Biochemist: The target is a DUF4406 domain-containing protein from Bacteroidia: MIIYLSGITPDTDLKEIDRLKSHIMELGYTIFNPEDKSFNQLSWAENLQNRLGFLSSSNAIYMLPNWRDSIMARIELTAAMSDKIPACFSLEDINKLITTLDG

The starting binder is a nanobody: QVQLQESGGGLVQAGGSLRLSCAASGSISDDYDMGWYRQAPGKLRELVAAIFMGTHKVYADSVKGRFTISRDNAKNTVYLQMNSLKAEDTAVYYCNAVDFGEGYFKSYWGQGTQVTVSS

Where do they meet?

Structural biologist: On a mostly helical surface. Numbering each chain sequentially, binder D31 and D33 form salt bridges with target R74, while binder F52, F100 and F105 cover a largely hydrophobic stretch including target W67, I71, I75, L77 and M81. Every structure and outcome here is predicted, with no binding measurements behind it.

Biochemist: How does F52→W in CDR2 alter the interaction?

Structural biologist: It is predicted to diminish it. F52 rests on target I71 and I75, whereas the variant finds no reliable pose. The larger indole may not fit.

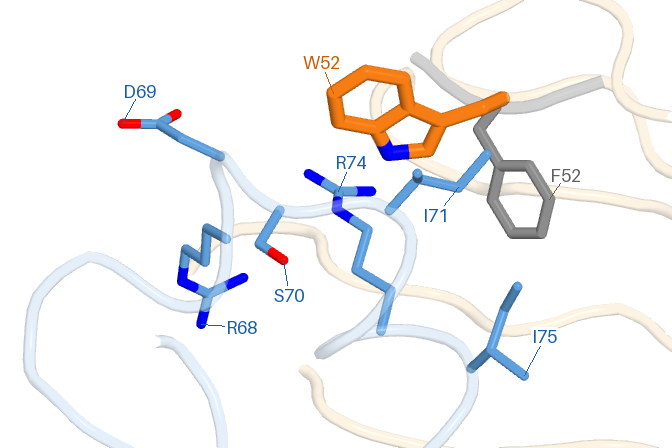
F52→W near target I71 and I75, with the old side chain gray, the new one orange and target residues blue. These views use one predicted model apiece and draw its polar contacts as dashes; the discussion ignores those that don't recur across predictions.

Biochemist: Is binding enhanced by D31→N, D33→L and F105→N?

Structural biologist: No, predicted binding falls, and the pose becomes uncertain. CDR1 gives up both charges facing target R74, and CDR3 loses its ring against L77 and M81. Either loss could matter.

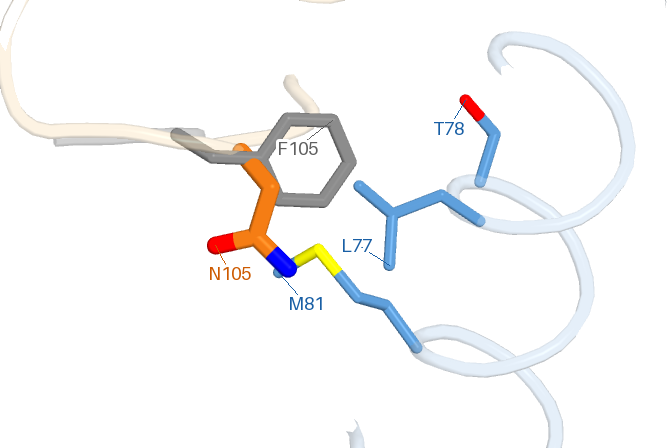
F105→N, laid onto the baseline pose, near target L77 and M81.

Biochemist: Do D31→E and D33→E bring stronger binding?

Structural biologist: No, modelled binding weakens, with no dependable placement. Glutamate keeps the charge but reaches farther, so pairing with target R74 may depend on length too.

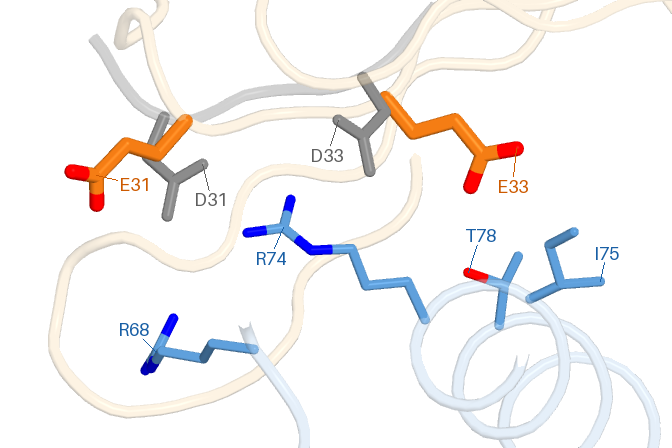
D31→E and D33→E, laid onto the baseline pose, near target R74.

Biochemist: What do V58→I, N96→F and F100→R do?

Structural biologist: They diminish the predicted interaction, leaving the pose unresolved. Binder V58 originally meets target W44, N96 grazes T78, and F100 lies against W67 and R74. Arginine beside R74 could be repelled, but the changes aren't separated.

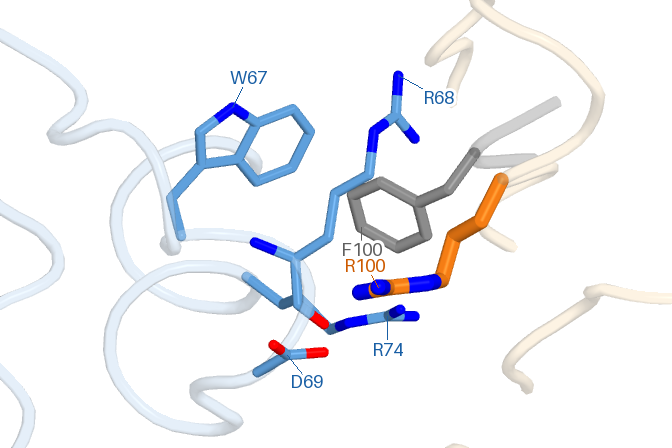
F100→R, laid onto the baseline pose, near target W67, R68 and R74.

Biochemist: Is binding enhanced by F52→W with Y59→R, both in CDR2?

Structural biologist: No, it is predicted to drop, without a trustworthy pose. Binder Y59 only brushes target A45. Since tryptophan already loses alone, we learn little about the arginine.

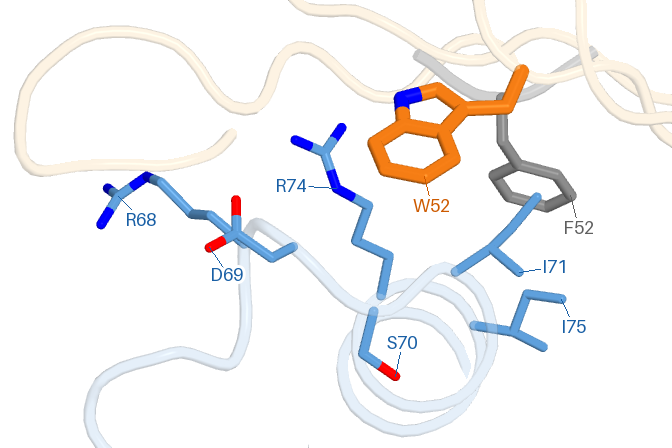
F52→W near target I71, R74 and I75.

Biochemist: Do N96→Y, V98→D and F100→A in CDR3 strengthen binding?

Structural biologist: No, computed binding weakens and no clear pose emerges. Aspartate puts a charge where valine meets target T78, and alanine removes the ring against W67 and R74. Both are plausible costs, and the tyrosine's part is unknown.

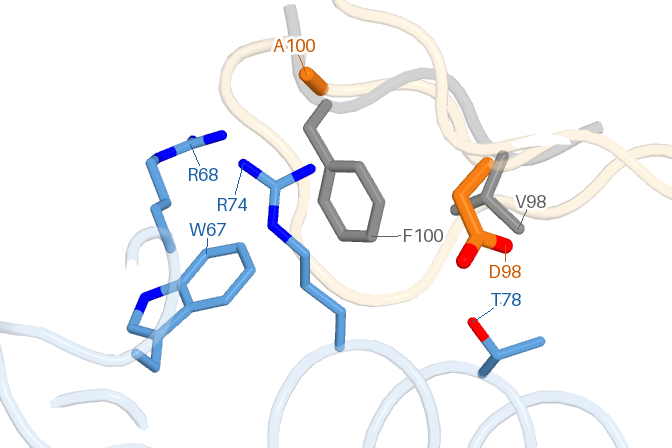
F100→A and V98→D, laid onto the baseline pose, near target W67, R74 and T78.

Biochemist: How do D33→E and Y104→K affect the interaction?

Structural biologist: It is diminished in the prediction, and the placement is doubtful. Binder Y104 in CDR3 skims target R68, which might repel lysine. D33→E is shared with step three, making it a suspect, though it isn't isolated.

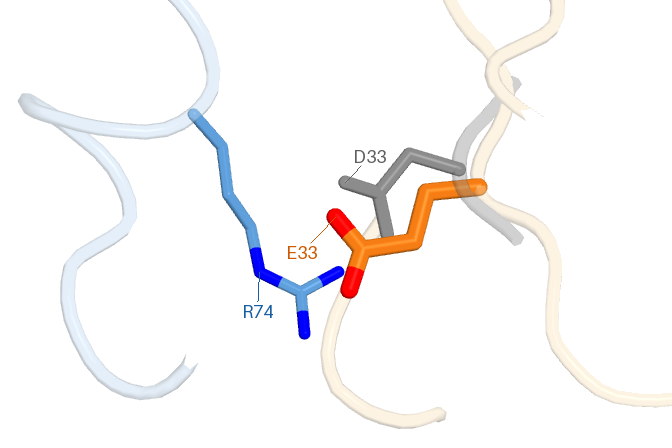
D33→E, laid onto the baseline pose, beside target R74.

Biochemist: Is binding enhanced by D33→V, N96→G and F105→Y?

Structural biologist: No, expected binding declines, with no settled pose. Valine cannot form a salt bridge with target R74, glycine may loosen CDR3, and tyrosine adds a hydroxyl near L77 and M81. Their effects can't be disentangled.

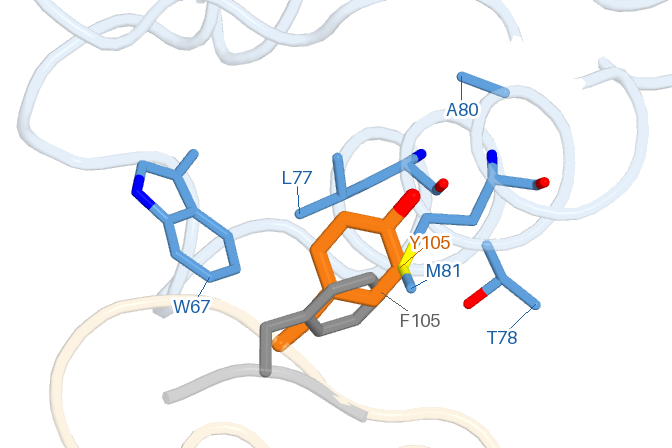
F105→Y, laid onto the baseline pose, near target L77 and M81.

Biochemist: Does V98→R bring stronger binding?

Structural biologist: No, predicted binding weakens, and the nanobody isn't reliably placed. A long, charged side chain probably fits poorly where valine sits against target T78.

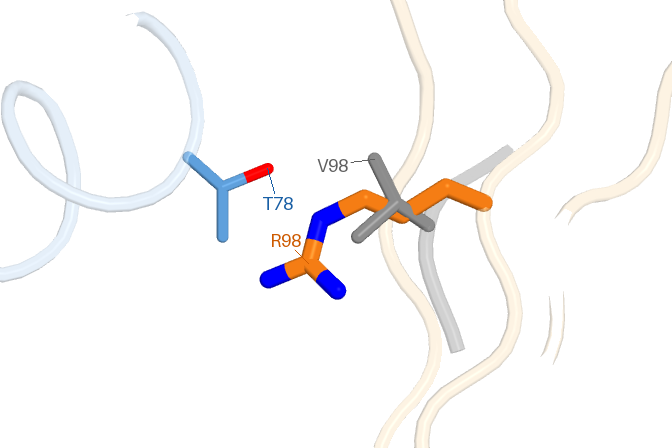
V98→R beside target T78.

Biochemist: What does V98→I do?

Structural biologist: It diminishes the modelled interaction, again with an uncertain pose. Isoleucine keeps valine's hydrophobic, branched character and adds just one carbon, suggesting little spare room against target T78.

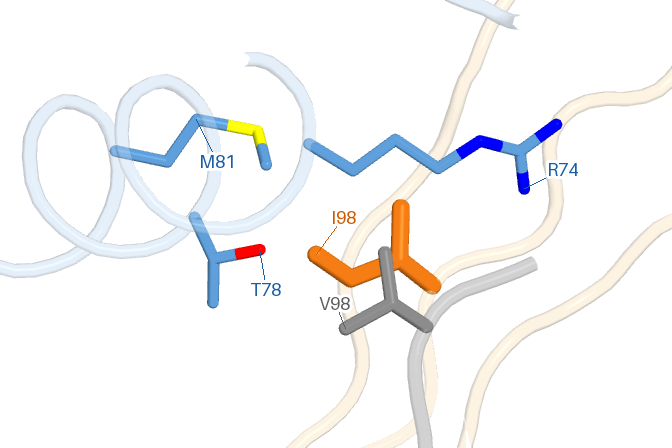
V98→I near target R74, T78 and M81.

Biochemist: Is binding enhanced by H56→V in CDR2?

Structural biologist: No, it is essentially unaltered in the prediction. Valine touches target I71 as histidine does, so that contact seems not to need a ring. Binder S107 also reaches target M81, but the starting design remains the baseline.

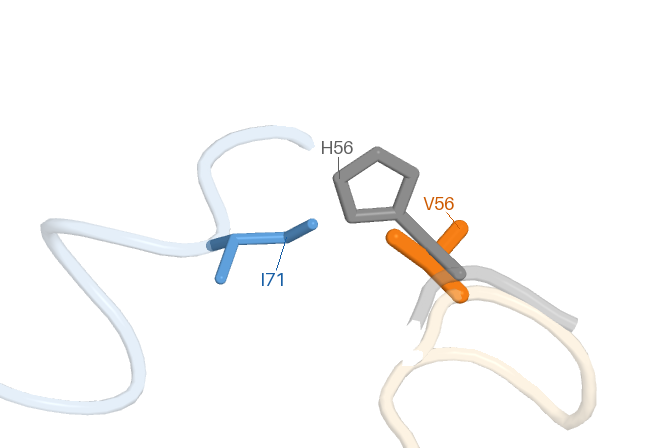
H56→V beside target I71.

Biochemist: Do F52→E and F105→Y strengthen binding?

Structural biologist: No, computed binding weakens, without a convincing pose. A carboxylate against hydrophobic target I71 and I75 would be costly to strip of water, although the tyrosine could contribute too.

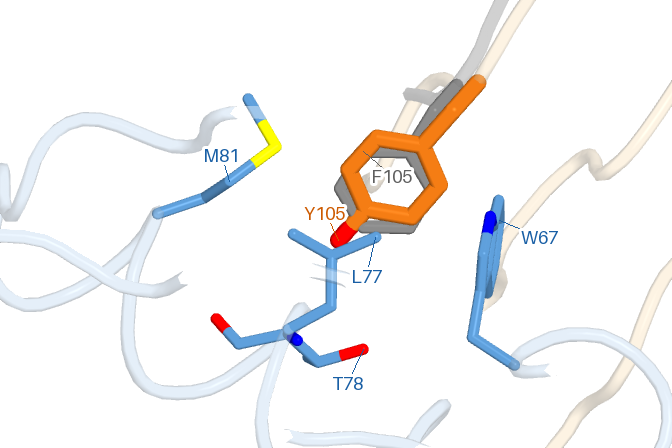
F105→Y near target W67, L77 and M81.

Biochemist: How does F105→H alter the interaction?

Structural biologist: It is predicted to enhance it, and this becomes the baseline. Histidine keeps the contacts with target L77 and M81 and adds F89, while binder S107 meets M81. The smaller, more polar ring may settle better here.

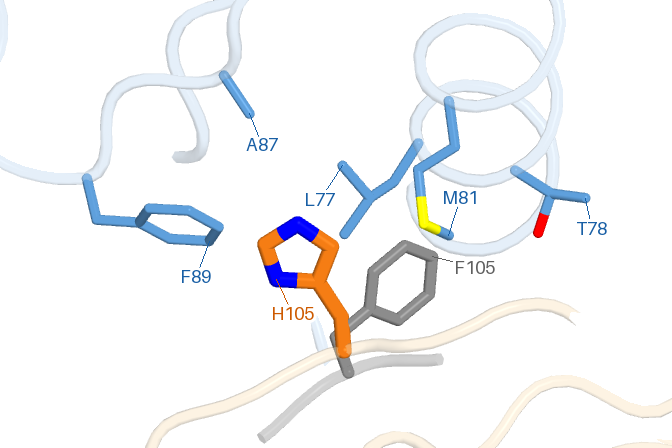
F105→H near target L77, M81 and F89.

Biochemist: Is binding enhanced by H56→K with H105→Y?

Structural biologist: No, predicted binding is about level, so neither is kept. Lysine still touches target I71, and tyrosine retains L77, M81 and F89. Tyrosine can evidently be accommodated, which cautions against blaming it for steps eight and twelve.

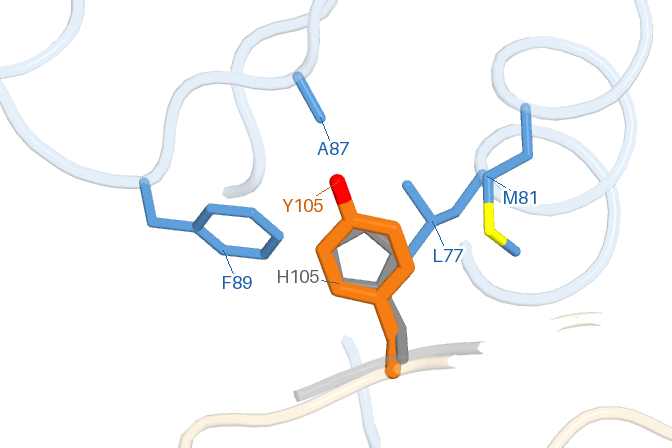
H105→Y near target L77, M81 and F89.

Biochemist: Does S107→V in CDR3 bring stronger binding?

Structural biologist: No, modelled binding matches the baseline, which stays. Valine adds target T78 to serine's contact with M81. Binder H105 trades target L77 for W67 and a hydrogen bond to R68, and binder W109 hydrogen-bonds to target S82. More contacts need not mean a better design.

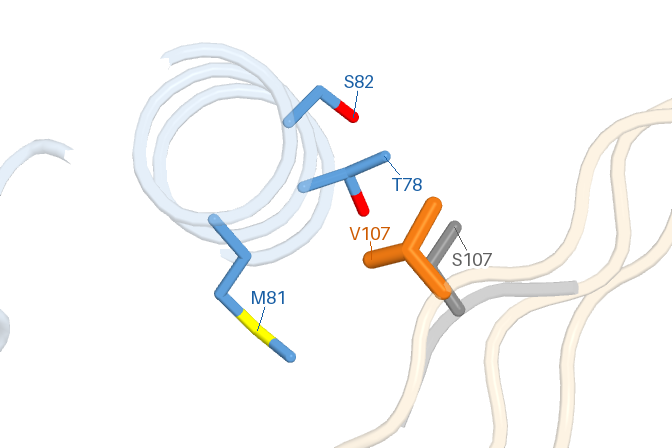
S107→V near target T78, M81 and S82.

Biochemist: What do F52→I, M53→G and H56→N do to the interaction?

Structural biologist: They enhance it in the prediction, and all are carried forward. Isoleucine preserves contact with target I71, R74 and I75, and asparagine with I71. Glycine gives up methionine's hold on I71 and only grazes R74. Framework L47 now reaches target I75, while binder D31 loses its salt bridge. A slimmer CDR2 may seat better, but no single change can take the credit.

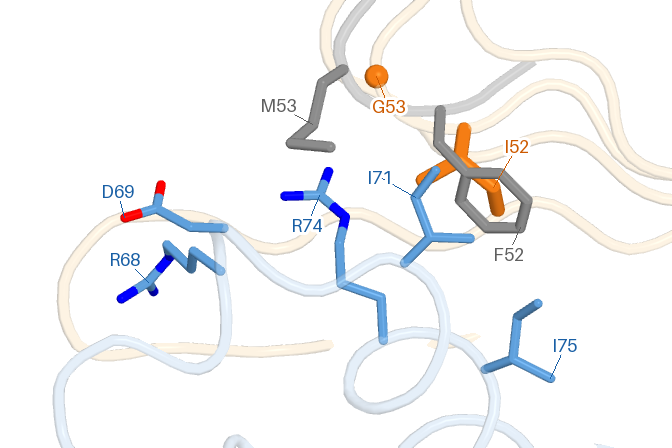
F52→I and M53→G near target I71, R74 and I75.

Biochemist: Is binding enhanced by V98→A and F100→P?

Structural biologist: No, predicted binding falls sharply. Alanine scarcely reaches target T78. Proline keeps the backbone hydrogen bond to R68 and contact with R74, but loses phenylalanine's contacts with W67, L77 and M81. Binder L47 and H105 also lose target I75 and F89 respectively, though binder W109 gains T78. Together, the smaller residues probably leave the interface underfilled.

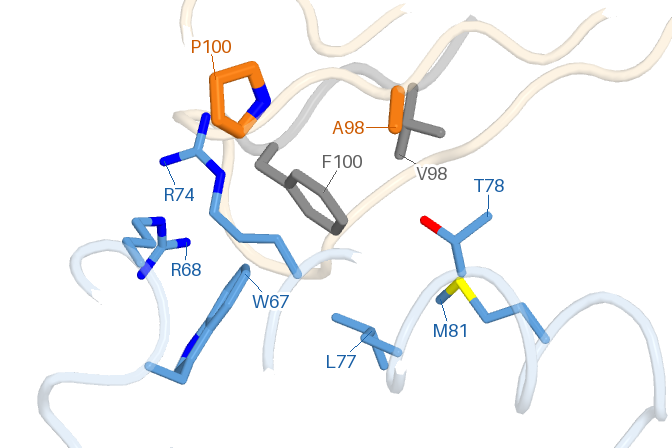
F100→P and V98→A near target W67, R74, T78 and M81.

Biochemist: Do M34→V in CDR1 and K106→R in CDR3 strengthen binding?

Structural biologist: Yes, stronger binding is predicted, and both join the baseline. Position 34 has no consistent target contact before or after, and arginine merely brushes target M81, which lysine doesn't. Binder H105 exchanges target L77 for W67 and a hydrogen bond to R68, but that also happens in step fifteen without benefit. The contacts don't explain this gain.

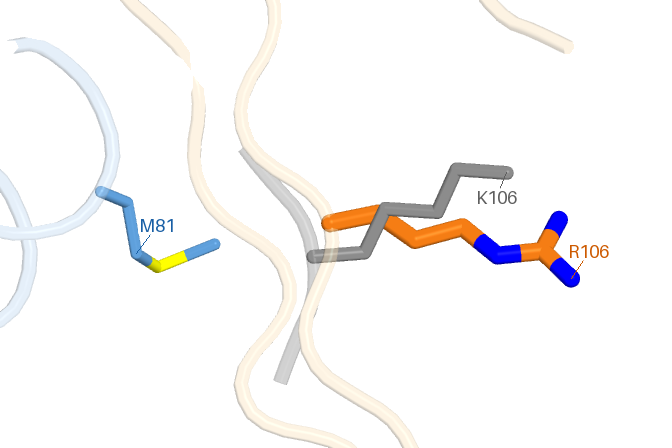
K106→R beside target M81.

Biochemist: How do K57→T in CDR2 and Y104→T in CDR3 alter the interaction?

Structural biologist: They leave it essentially unaltered in the model, and neither is kept. Neither position steadily touches the target before or after, which fits the lack of effect.

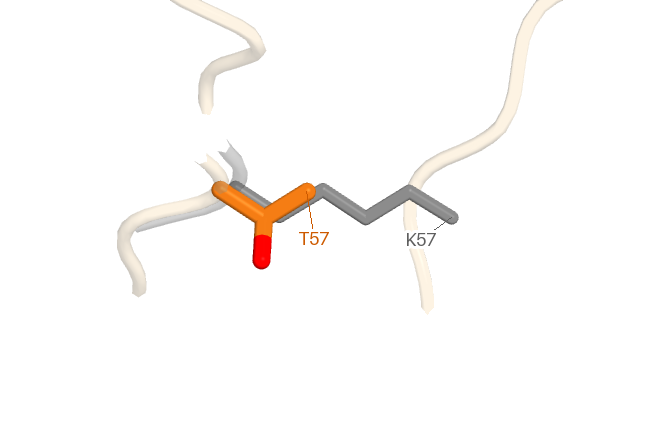
K57→T, with no target residue close enough to draw.

Biochemist: Which design comes out best overall?

Structural biologist: The one carrying M34→V, F52→I, M53→G, H56→N, F105→H and K106→R. Its predicted binding is far better than the start's, with a confidently modelled interface: QVQLQESGGGLVQAGGSLRLSCAASGSISDDYDVGWYRQAPGKLRELVAAIIGGTNKVYADSVKGRFTISRDNAKNTVYLQMNSLKAEDTAVYYCNAVDFGEGYHRSYWGQGTQVTVSS

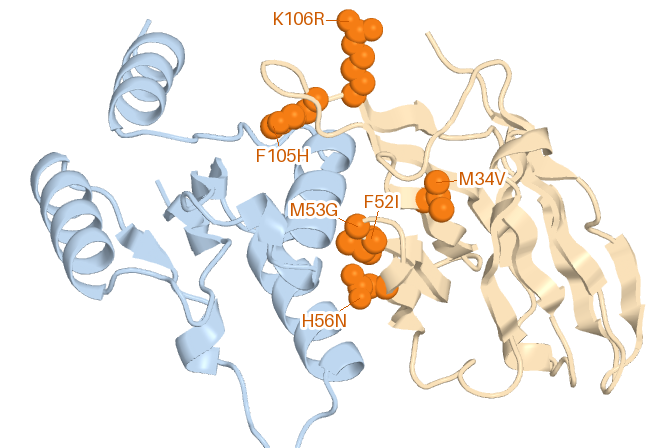
The final complex, with the target pale blue, the binder pale orange and side chains that differ from the start as orange spheres.

Biochemist: So what does this target want from a binder?

Structural biologist: The predictions favor close hydrophobic packing around a salt bridge between binder D33 and target R74; the one from D31 appears dispensable. In CDR3 they favor valine at 98 against target T78, phenylalanine at 100 against W67, R74 and L77, and a polar ring at 105, where histidine meets W67, M81 and F89 and hydrogen-bonds to R68. In CDR2 they favor a hydrophobic residue no bulkier than phenylalanine at 52, over target I71 and I75, while 56 accepts varied chemistry. Binder V58 covers target W44, and framework R45, L47, D61 and W109 add support at the edges.

The clearest things to avoid are tryptophan at 52 and anything larger than valine at 98. Replacing D33 or F100, shrinking 98 or putting a charge at 52 also fares poorly in the predictions, though only ever in combination with other changes.